User: Here are the target, an ABM domain-containing protein from Chloroflexota, and a 77-residue minibinder.

Target: MIVSVLSRKTAITDPDEWDRRAGRLLERLRPLLERQPGFLGIELSHGEGDSMTEVTRWRSLADCQHYVRDGAAATAATISDALLPTAPYPNGAWTRETREVET

Starting binder: MSLLEEVEKLVRGIASGTDPDAAEELARLLKSLNEEERERVFSFLYERYDPEQIVFLISYDGGYFARKFLEFLERNR

Predicted starting complex, target first:
Amino acid sequence: MIVSVLSRKTAITDPDEWDRRAGRLLERLRPLLERQPGFLGIELSHGEGDSMTEVTRWRSLADCQHYVRDGAAATAATISDALLPTAPYPNGAWTRETREVET
Amino acid sequence: MSLLEEVEKLVRGIASGTDPDAAEELARLLKSLNEEERERVFSFLYERYDPEQIVFLISYDGGYFARKFLEFLERNR
Repeated sequence: MIVSVLSRKTAITDPDEWDRRAGRLLERLRPLLERQPGFLGIELSHGEGDSMTEVTRWRSLADCQHYVRDGAAATAATISDALLPTAPYPNGAWTRETREVET
Repeated sequence: MSLLEEVEKLVRGIASGTDPDAAEELARLLKSLNEEERERVFSFLYERYDPEQIVFLISYDGGYFARKFLEFLERNR
């Protein structure tokens, strides 16, 4: 199993508001992600302050790499288009780490 | 070129987290551009950054420019 971890910033710092908004966001992401070959699951997490993490899980490295090249931009656009607040994440670097996890 | 140089400065400020106003400034800059200028900016970014990163960089005001960038990607397959 392949795990891809995207770390970034969010304008949402309130954990309760995060939980509510993350649920609605996942409902909008599901149709996009379920169409991606090899998709197994997604989790959104709120870190300390303005941090957030997206974890996606994939059947194979090739499926994950295809998503990152061709699908992840559409997911990012959906997050940006559908967000409450709609402001982009004002600061911070993006990191994506991909690793194999034995099953 | 001052347009692309300004874009690069703002993008570096966003990615490094050193300029808290850079994302809003980039959104204002993109709004000020005509279609041809915006295509030049998209081309410049596409040569230098992953598409996902570009979408995050240009989405301060929501998804409008991100959707325009996705149309650009389709034309450049």

What is the site like?

Model: It spans an alanine-rich helical stretch from Val68 to Asp81, strand residues Leu6 and Arg8, and loop residues including Ala11, Leu84 to Pro88, Trp94 and Arg96. All structures and binding effects here are computed, and none has been tested experimentally. Each design changes the parent, the best binder so far, initially the starting sequence.

User: The starting binder has no reliable placement, so its Leu70 has no defined partner. Should Leu70Tyr be considered a gain-of-binding change?

Model: No, it is predicted to lose binding. The placement stays uncertain, so contacts cannot say why.

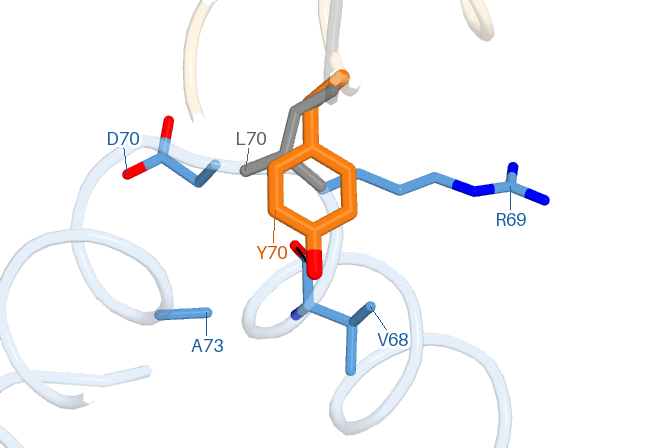
Leu70Tyr near target Val68, Arg69, Asp70 and Ala73, with the parent overlaid on the new pose, the old side chain gray, the new one orange and target residues blue. Only one of the repeated predictions is pictured each time, with dashes for its possible hydrogen bonds; a bond that most other predictions lack is treated as absent in the text.

User: Ala15, in the binder's first helix, also lacks a defined partner. Might Ala15Lys bind more poorly?

Model: No; binding should be similar. The lysine finds no consistent contact, and the parent stays.

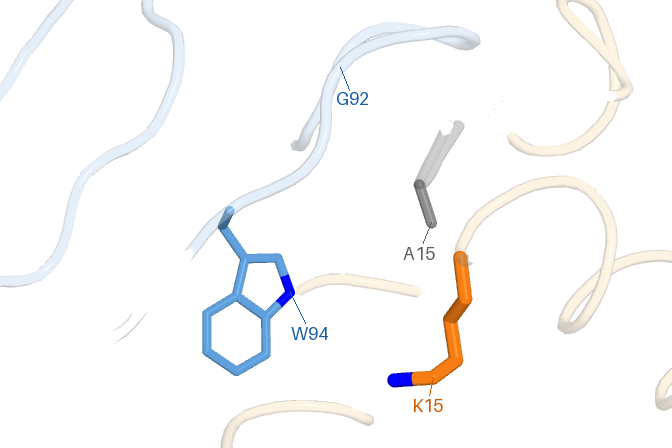
Ala15Lys near target Gly92 and Trp94.

User: Is binding worse or better with Gln53Glu + Phe56Leu + Arg67Asn, in binder helices four and five, where contacts are likewise undefined?

Model: Better, by prediction, and this becomes the parent. Glu53 rests against target Trp94, Leu56 against Arg8 and Trp94, and Asn67 grazes Ala77 and Asp81. Leucine may fit where phenylalanine is too bulky, but no single change can take the credit.

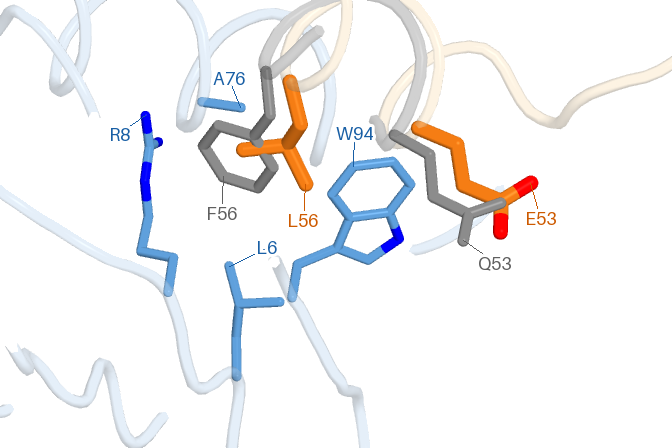
Phe56Leu + Gln53Glu with target Leu6, Arg8, Ala76 and Trp94.

User: Binder Gly13 has no regular partner, Val55 sits on target Ala73, Ala76 and Ala77, and Leu56 on Arg8 and Trp94. Does Gly13Ala + Val55Ala + Leu56Met gain binding?

Model: No, it loses heavily in the model and has no reliable placement. Alanine may leave a gap against the target's small side chains, though the other changes could contribute.

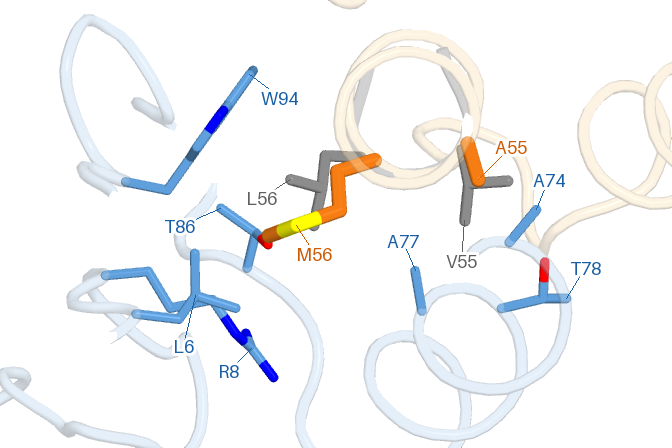
Leu56Met + Val55Ala with target Leu6, Arg8, Ala77 and Trp94.

User: At those same two packing positions, might Val55Met + Leu56Tyr bind more poorly?

Model: Yes, much poorer binding is expected, with no settled pose. Both side chains grow, and this patch may need a close fit more than extra hydrophobic bulk.

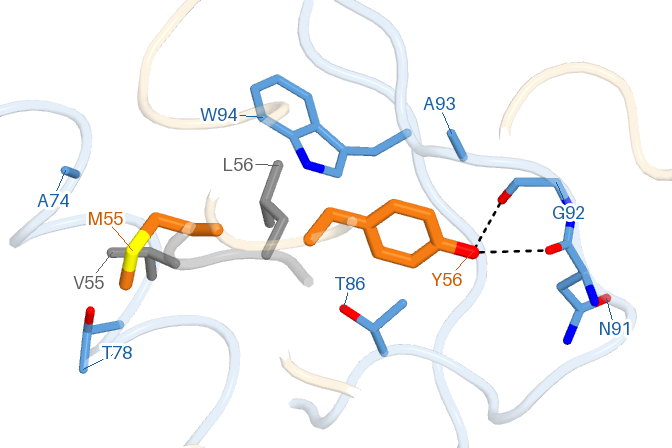
Leu56Tyr + Val55Met near target Ala74, Thr78, Thr86 and Trp94.

User: Binder loop residue Pro20 makes no consistent contact, while Leu70 now covers target Ala73, Ala74 and Ala77. Worse or better with Pro20Ala + Leu70Arg?

Model: Far worse, the prediction says, and the docking becomes uncertain. Alanines offer arginine's charge no partner, though losing the proline may also loosen the loop.

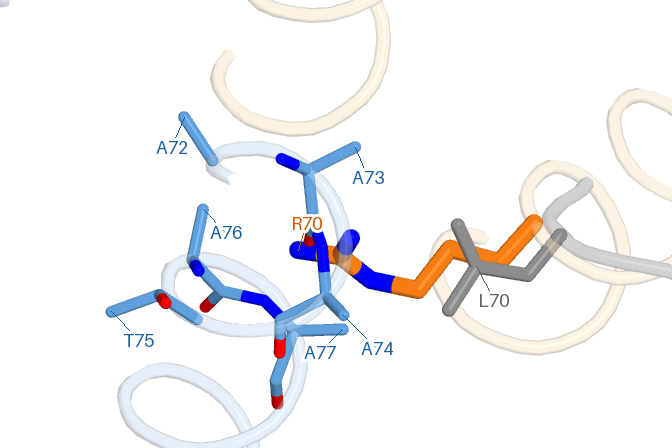
Leu70Arg overlaid on the parent's pose, near target Ala73, Ala74 and Ala77.

User: Asp61, in the loop before the binder's fifth helix, has no steady partner. Is Asp61Lys a gain-of-binding change?

Model: No, a large loss is predicted, along with an uncertain pose. The contacts do not explain it.

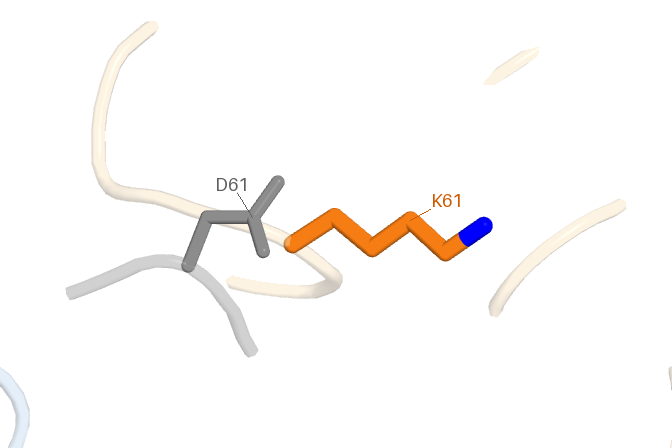
Asp61Lys, with no target residue near enough to draw.

User: Binder Ser16 has no regular contact, Gly62 brushes target Ser80, Asp81 and Leu84, and Leu70 covers the alanines. Might Ser16Ala + Gly62Leu + Leu70Tyr bind more poorly?

Model: Yes, it should bind far more poorly, with no dependable placement. Leucine could crowd the glycine's loop, and tyrosine is already unfavorable alone in the starting binder.

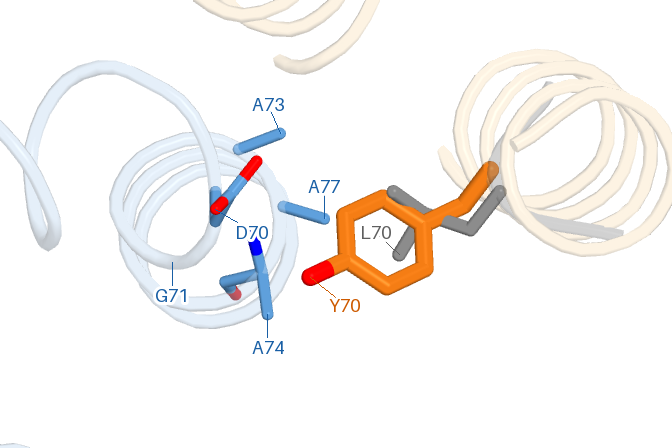
Leu70Tyr overlaid on the parent's pose, near target Ala73, Ala74 and Ala77.

User: Binder Val55 lies on the alanine patch and Asn67 grazes target Ala77 and Asp81. Is Val55Ala + Asn67Arg worse or better?

Model: Much worse in the model, without a clear pose. Arginine might seem suited to Asp81, but any attraction apparently cannot offset its bulk or the smaller residue at 55.

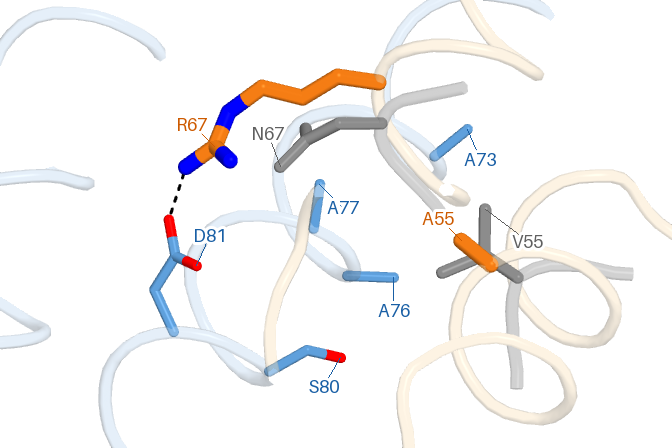
Val55Ala + Asn67Arg with target Ala73, Ala76, Ala77, Ser80 and Asp81.

User: Neither Glu39, in the binder's third helix, nor Asp61 touches the target consistently. Does Glu39Asp + Asp61Lys gain binding?

Model: Yes, a gain is predicted, making this the parent. Lys61 leans on target Ala11 and forms a backbone-to-backbone hydrogen bond with Pro85. Binder Ile14 and Tyr60 pick up target Pro88 and Thr86, respectively. Since Asp61Lys alone fares badly, Asp39 matters in this pairing, yet it has no steady contact to explain why.

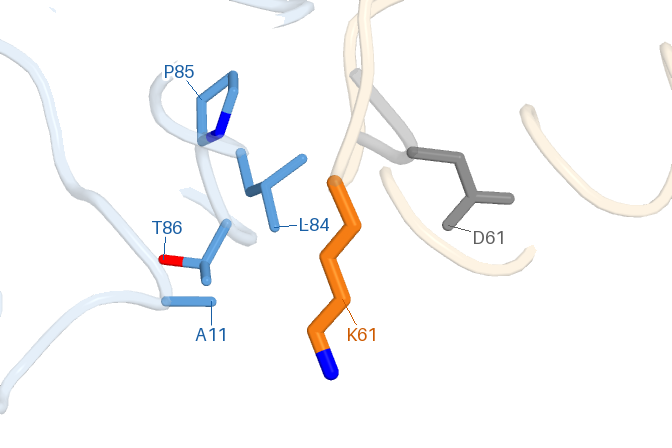
Asp61Lys with target Ala11, Leu84, Pro85 and Thr86, the previous parent overlaid on the new pose.

User: Binder Ser16 skims target Gly92, and Glu52 touches Ala72 and forms a salt bridge with Arg96. Might Ser16Glu + Glu52Arg bind more poorly?

Model: Yes, far poorer binding is expected, and no pose holds. Swapping the salt bridge for two positive charges is a likely cause, though Ser16Glu may contribute.

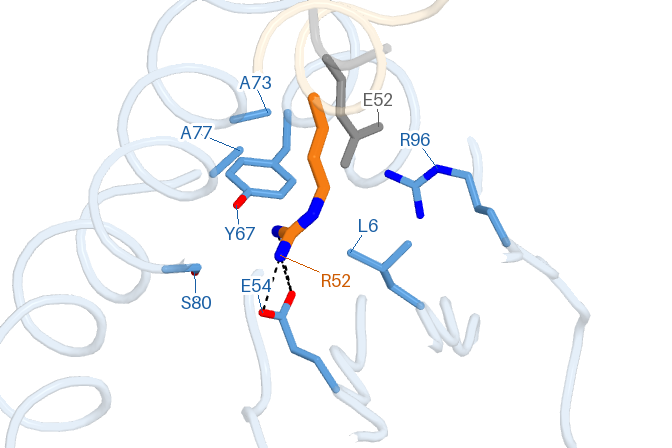
Glu52Arg near target Leu6, Ala73 and Arg96.

User: Binder Ala15 brushes target Gly92, Glu53 rests on Trp94, and Lys61 holds Ala11 and Pro85. Worse or better with Ala15Met + Glu53Leu + Lys61Phe?

Model: Far worse, as modeled, with the placement unresolved. All three add hydrophobic character, perhaps in shapes these edge positions cannot accommodate.

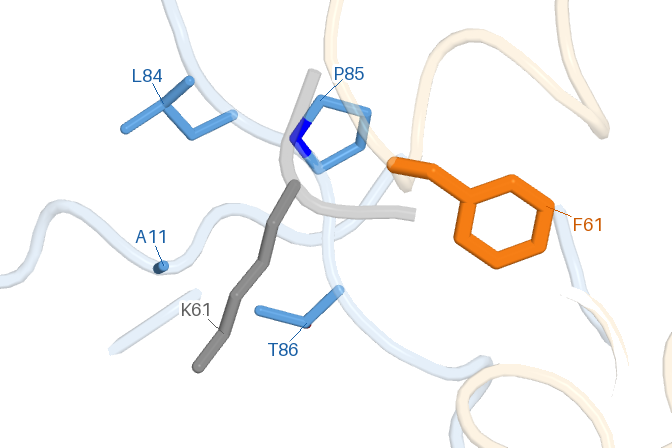
Lys61Phe overlaid on the parent's pose, with target Ala11, Leu84, Pro85 and Thr86.

User: In the binder's loops, Gly17 skims target Pro90 and Gly92, Ser59 hydrogen-bonds to Ser80, and Tyr60 lies on Thr86 and Ala87. Does Gly17Ala + Ser59Asn + Tyr60Phe gain binding?

Model: No, the predicted loss is large. The binder shifts, Ala17 only grazes target Gly92, and Asn59 and Phe60 keep no steady contacts. Binder Ile14 leaves target Pro88, and Lys61 loses its backbone bond. Serine's short reach or tyrosine's hydroxyl may help position this loop.

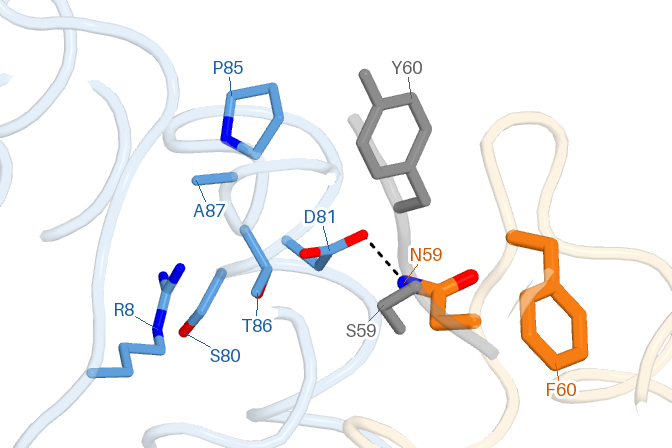
Ser59Asn + Tyr60Phe near target Ser80, Asp81, Thr86 and Ala87.

User: Binder Glu53 lies against target Trp94. Might Glu53Asp bind more poorly?

Model: Yes, poorer binding is expected. Asp53 hydrogen-bonds to Trp94, but binder Tyr60 trades target Thr86 for Pro88, Ile14 loses Pro88, and Lys61's backbone bond goes. The shorter side chain seems to win one bond at the expense of the wider fit.

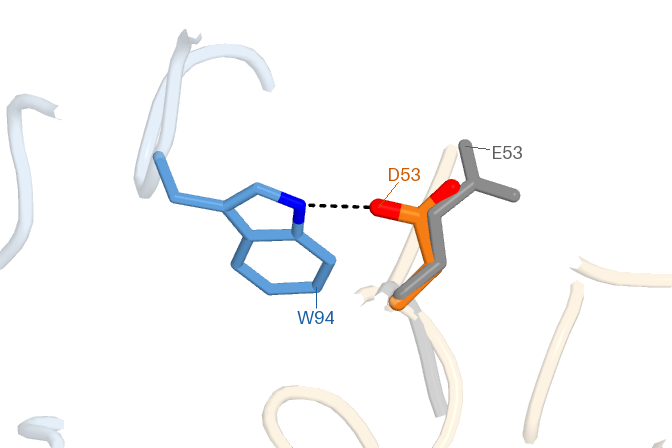
Glu53Asp beside target Trp94.

User: Is binding worse or better with Glu53Gln, at that same Trp94 contact?

Model: Far better, by prediction, so it becomes the parent. Gln53 only brushes target Trp94, while binder Ala15 and Tyr49 now close against it. Keeping the length but removing the charge probably lets the ring be buried more easily. This restores the starting residue, suggesting the earlier triple change succeeds through Leu56, Asn67 or both.

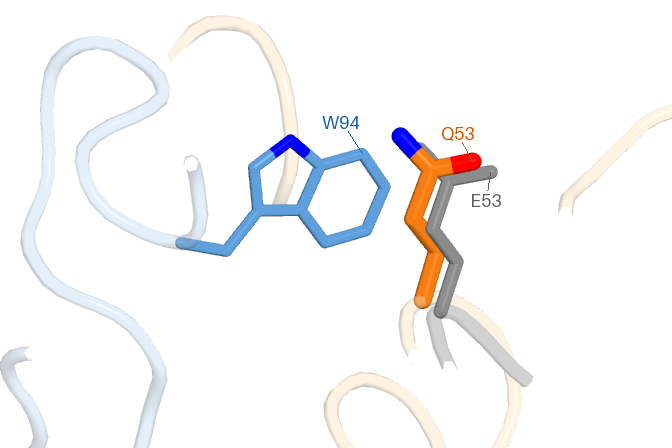
Glu53Gln beside target Trp94.

User: Binder Leu57 contacts target Trp94, Tyr60 contacts Thr86, and Gly62 skims Ser80, Asp81, Leu84 and Pro85. Does Leu57Ile + Tyr60Asp + Gly62Pro gain binding?

Model: No, the model shows a large loss and a shifted pose. Ile57 keeps target Trp94, but Asp60 merely grazes Leu84 and Pro88, and Pro62 grazes Asp81. Binder Lys61 leaves target Ala11 for Leu84 and Pro85, nearing the like-charged Arg21. Binder Tyr49 loses target Trp94, and Leu56 loses Leu6. Removing the ring and stiffening the loop plausibly unseat the interface.

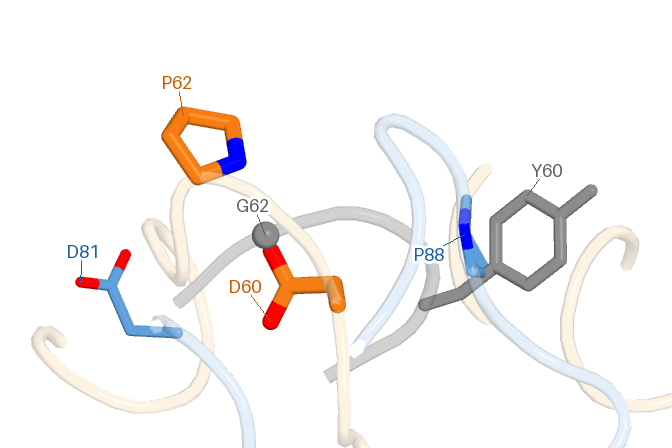
Tyr60Asp + Gly62Pro near target Asp81 and Pro88, with the parent overlaid on the new pose.

User: Binder Ser16 brushes target Asn91 and Gly92, while Glu52 meets Ala72 and Arg96. Might Ser16Asn + Glu52Leu bind more poorly?

Model: Yes, much poorer binding is expected, with no reliable pose. Leucine cannot form the salt bridge, which points again to Glu52, although both designs that replace it also change Ser16.

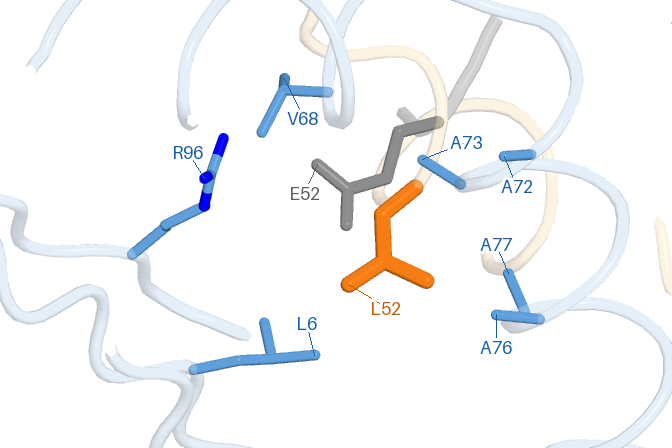
Glu52Leu near target Val68, Ala72 and Arg96.

User: Which design is best overall?

Model: The one carrying Glu39Asp + Phe56Leu + Asp61Lys + Arg67Asn relative to the start. It has a confidently modeled interface and far better predicted binding.

Final binder: MSLLEEVEKLVRGIASGTDPDAAEELARLLKSLNEEERDRVFSFLYERYDPEQIVLLISYKGGYFANKFLEFLERNR

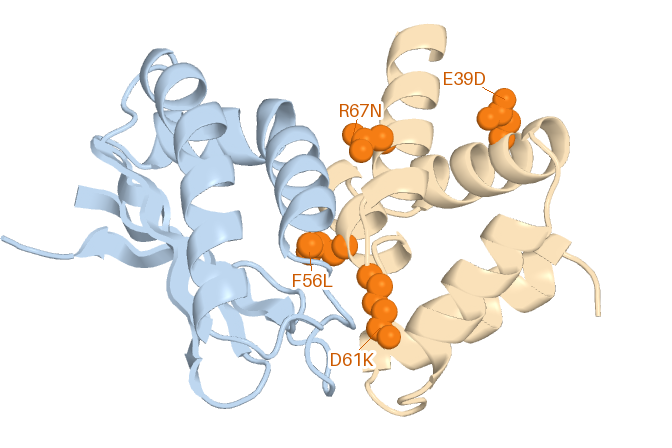
The final complex, with the target pale blue, the binder pale orange and side chains that differ from the start as orange spheres.

User: What does this target want from a binder?

Model: The predictions favor closely fitting nonpolar side chains, binder Val55, Ala66 and Leu70, over the target's helical alanines. Binder Leu56 bridges target Leu6, Arg8 and Trp94. Binder Ala15, Tyr49 and Leu57 also surround that tryptophan, with neutral Gln53 preferred to either acid.

The favored polar anchors are binder Glu52 to target Arg96, Ser59 to Ser80, and Asn67 and the Gly63 backbone to Asp81. Along the target's Pro85 to Pro88 loop, the models favor binder Ile14, Ala23, Tyr60 and Lys61, the last only alongside Asp39.

They argue against resizing binder positions 55 and 56, putting tyrosine or arginine at 70, removing the acid at 52, or replacing Gly62 with leucine or proline. Most of those warnings come from combined changes, so they are less certain than the preference at 53.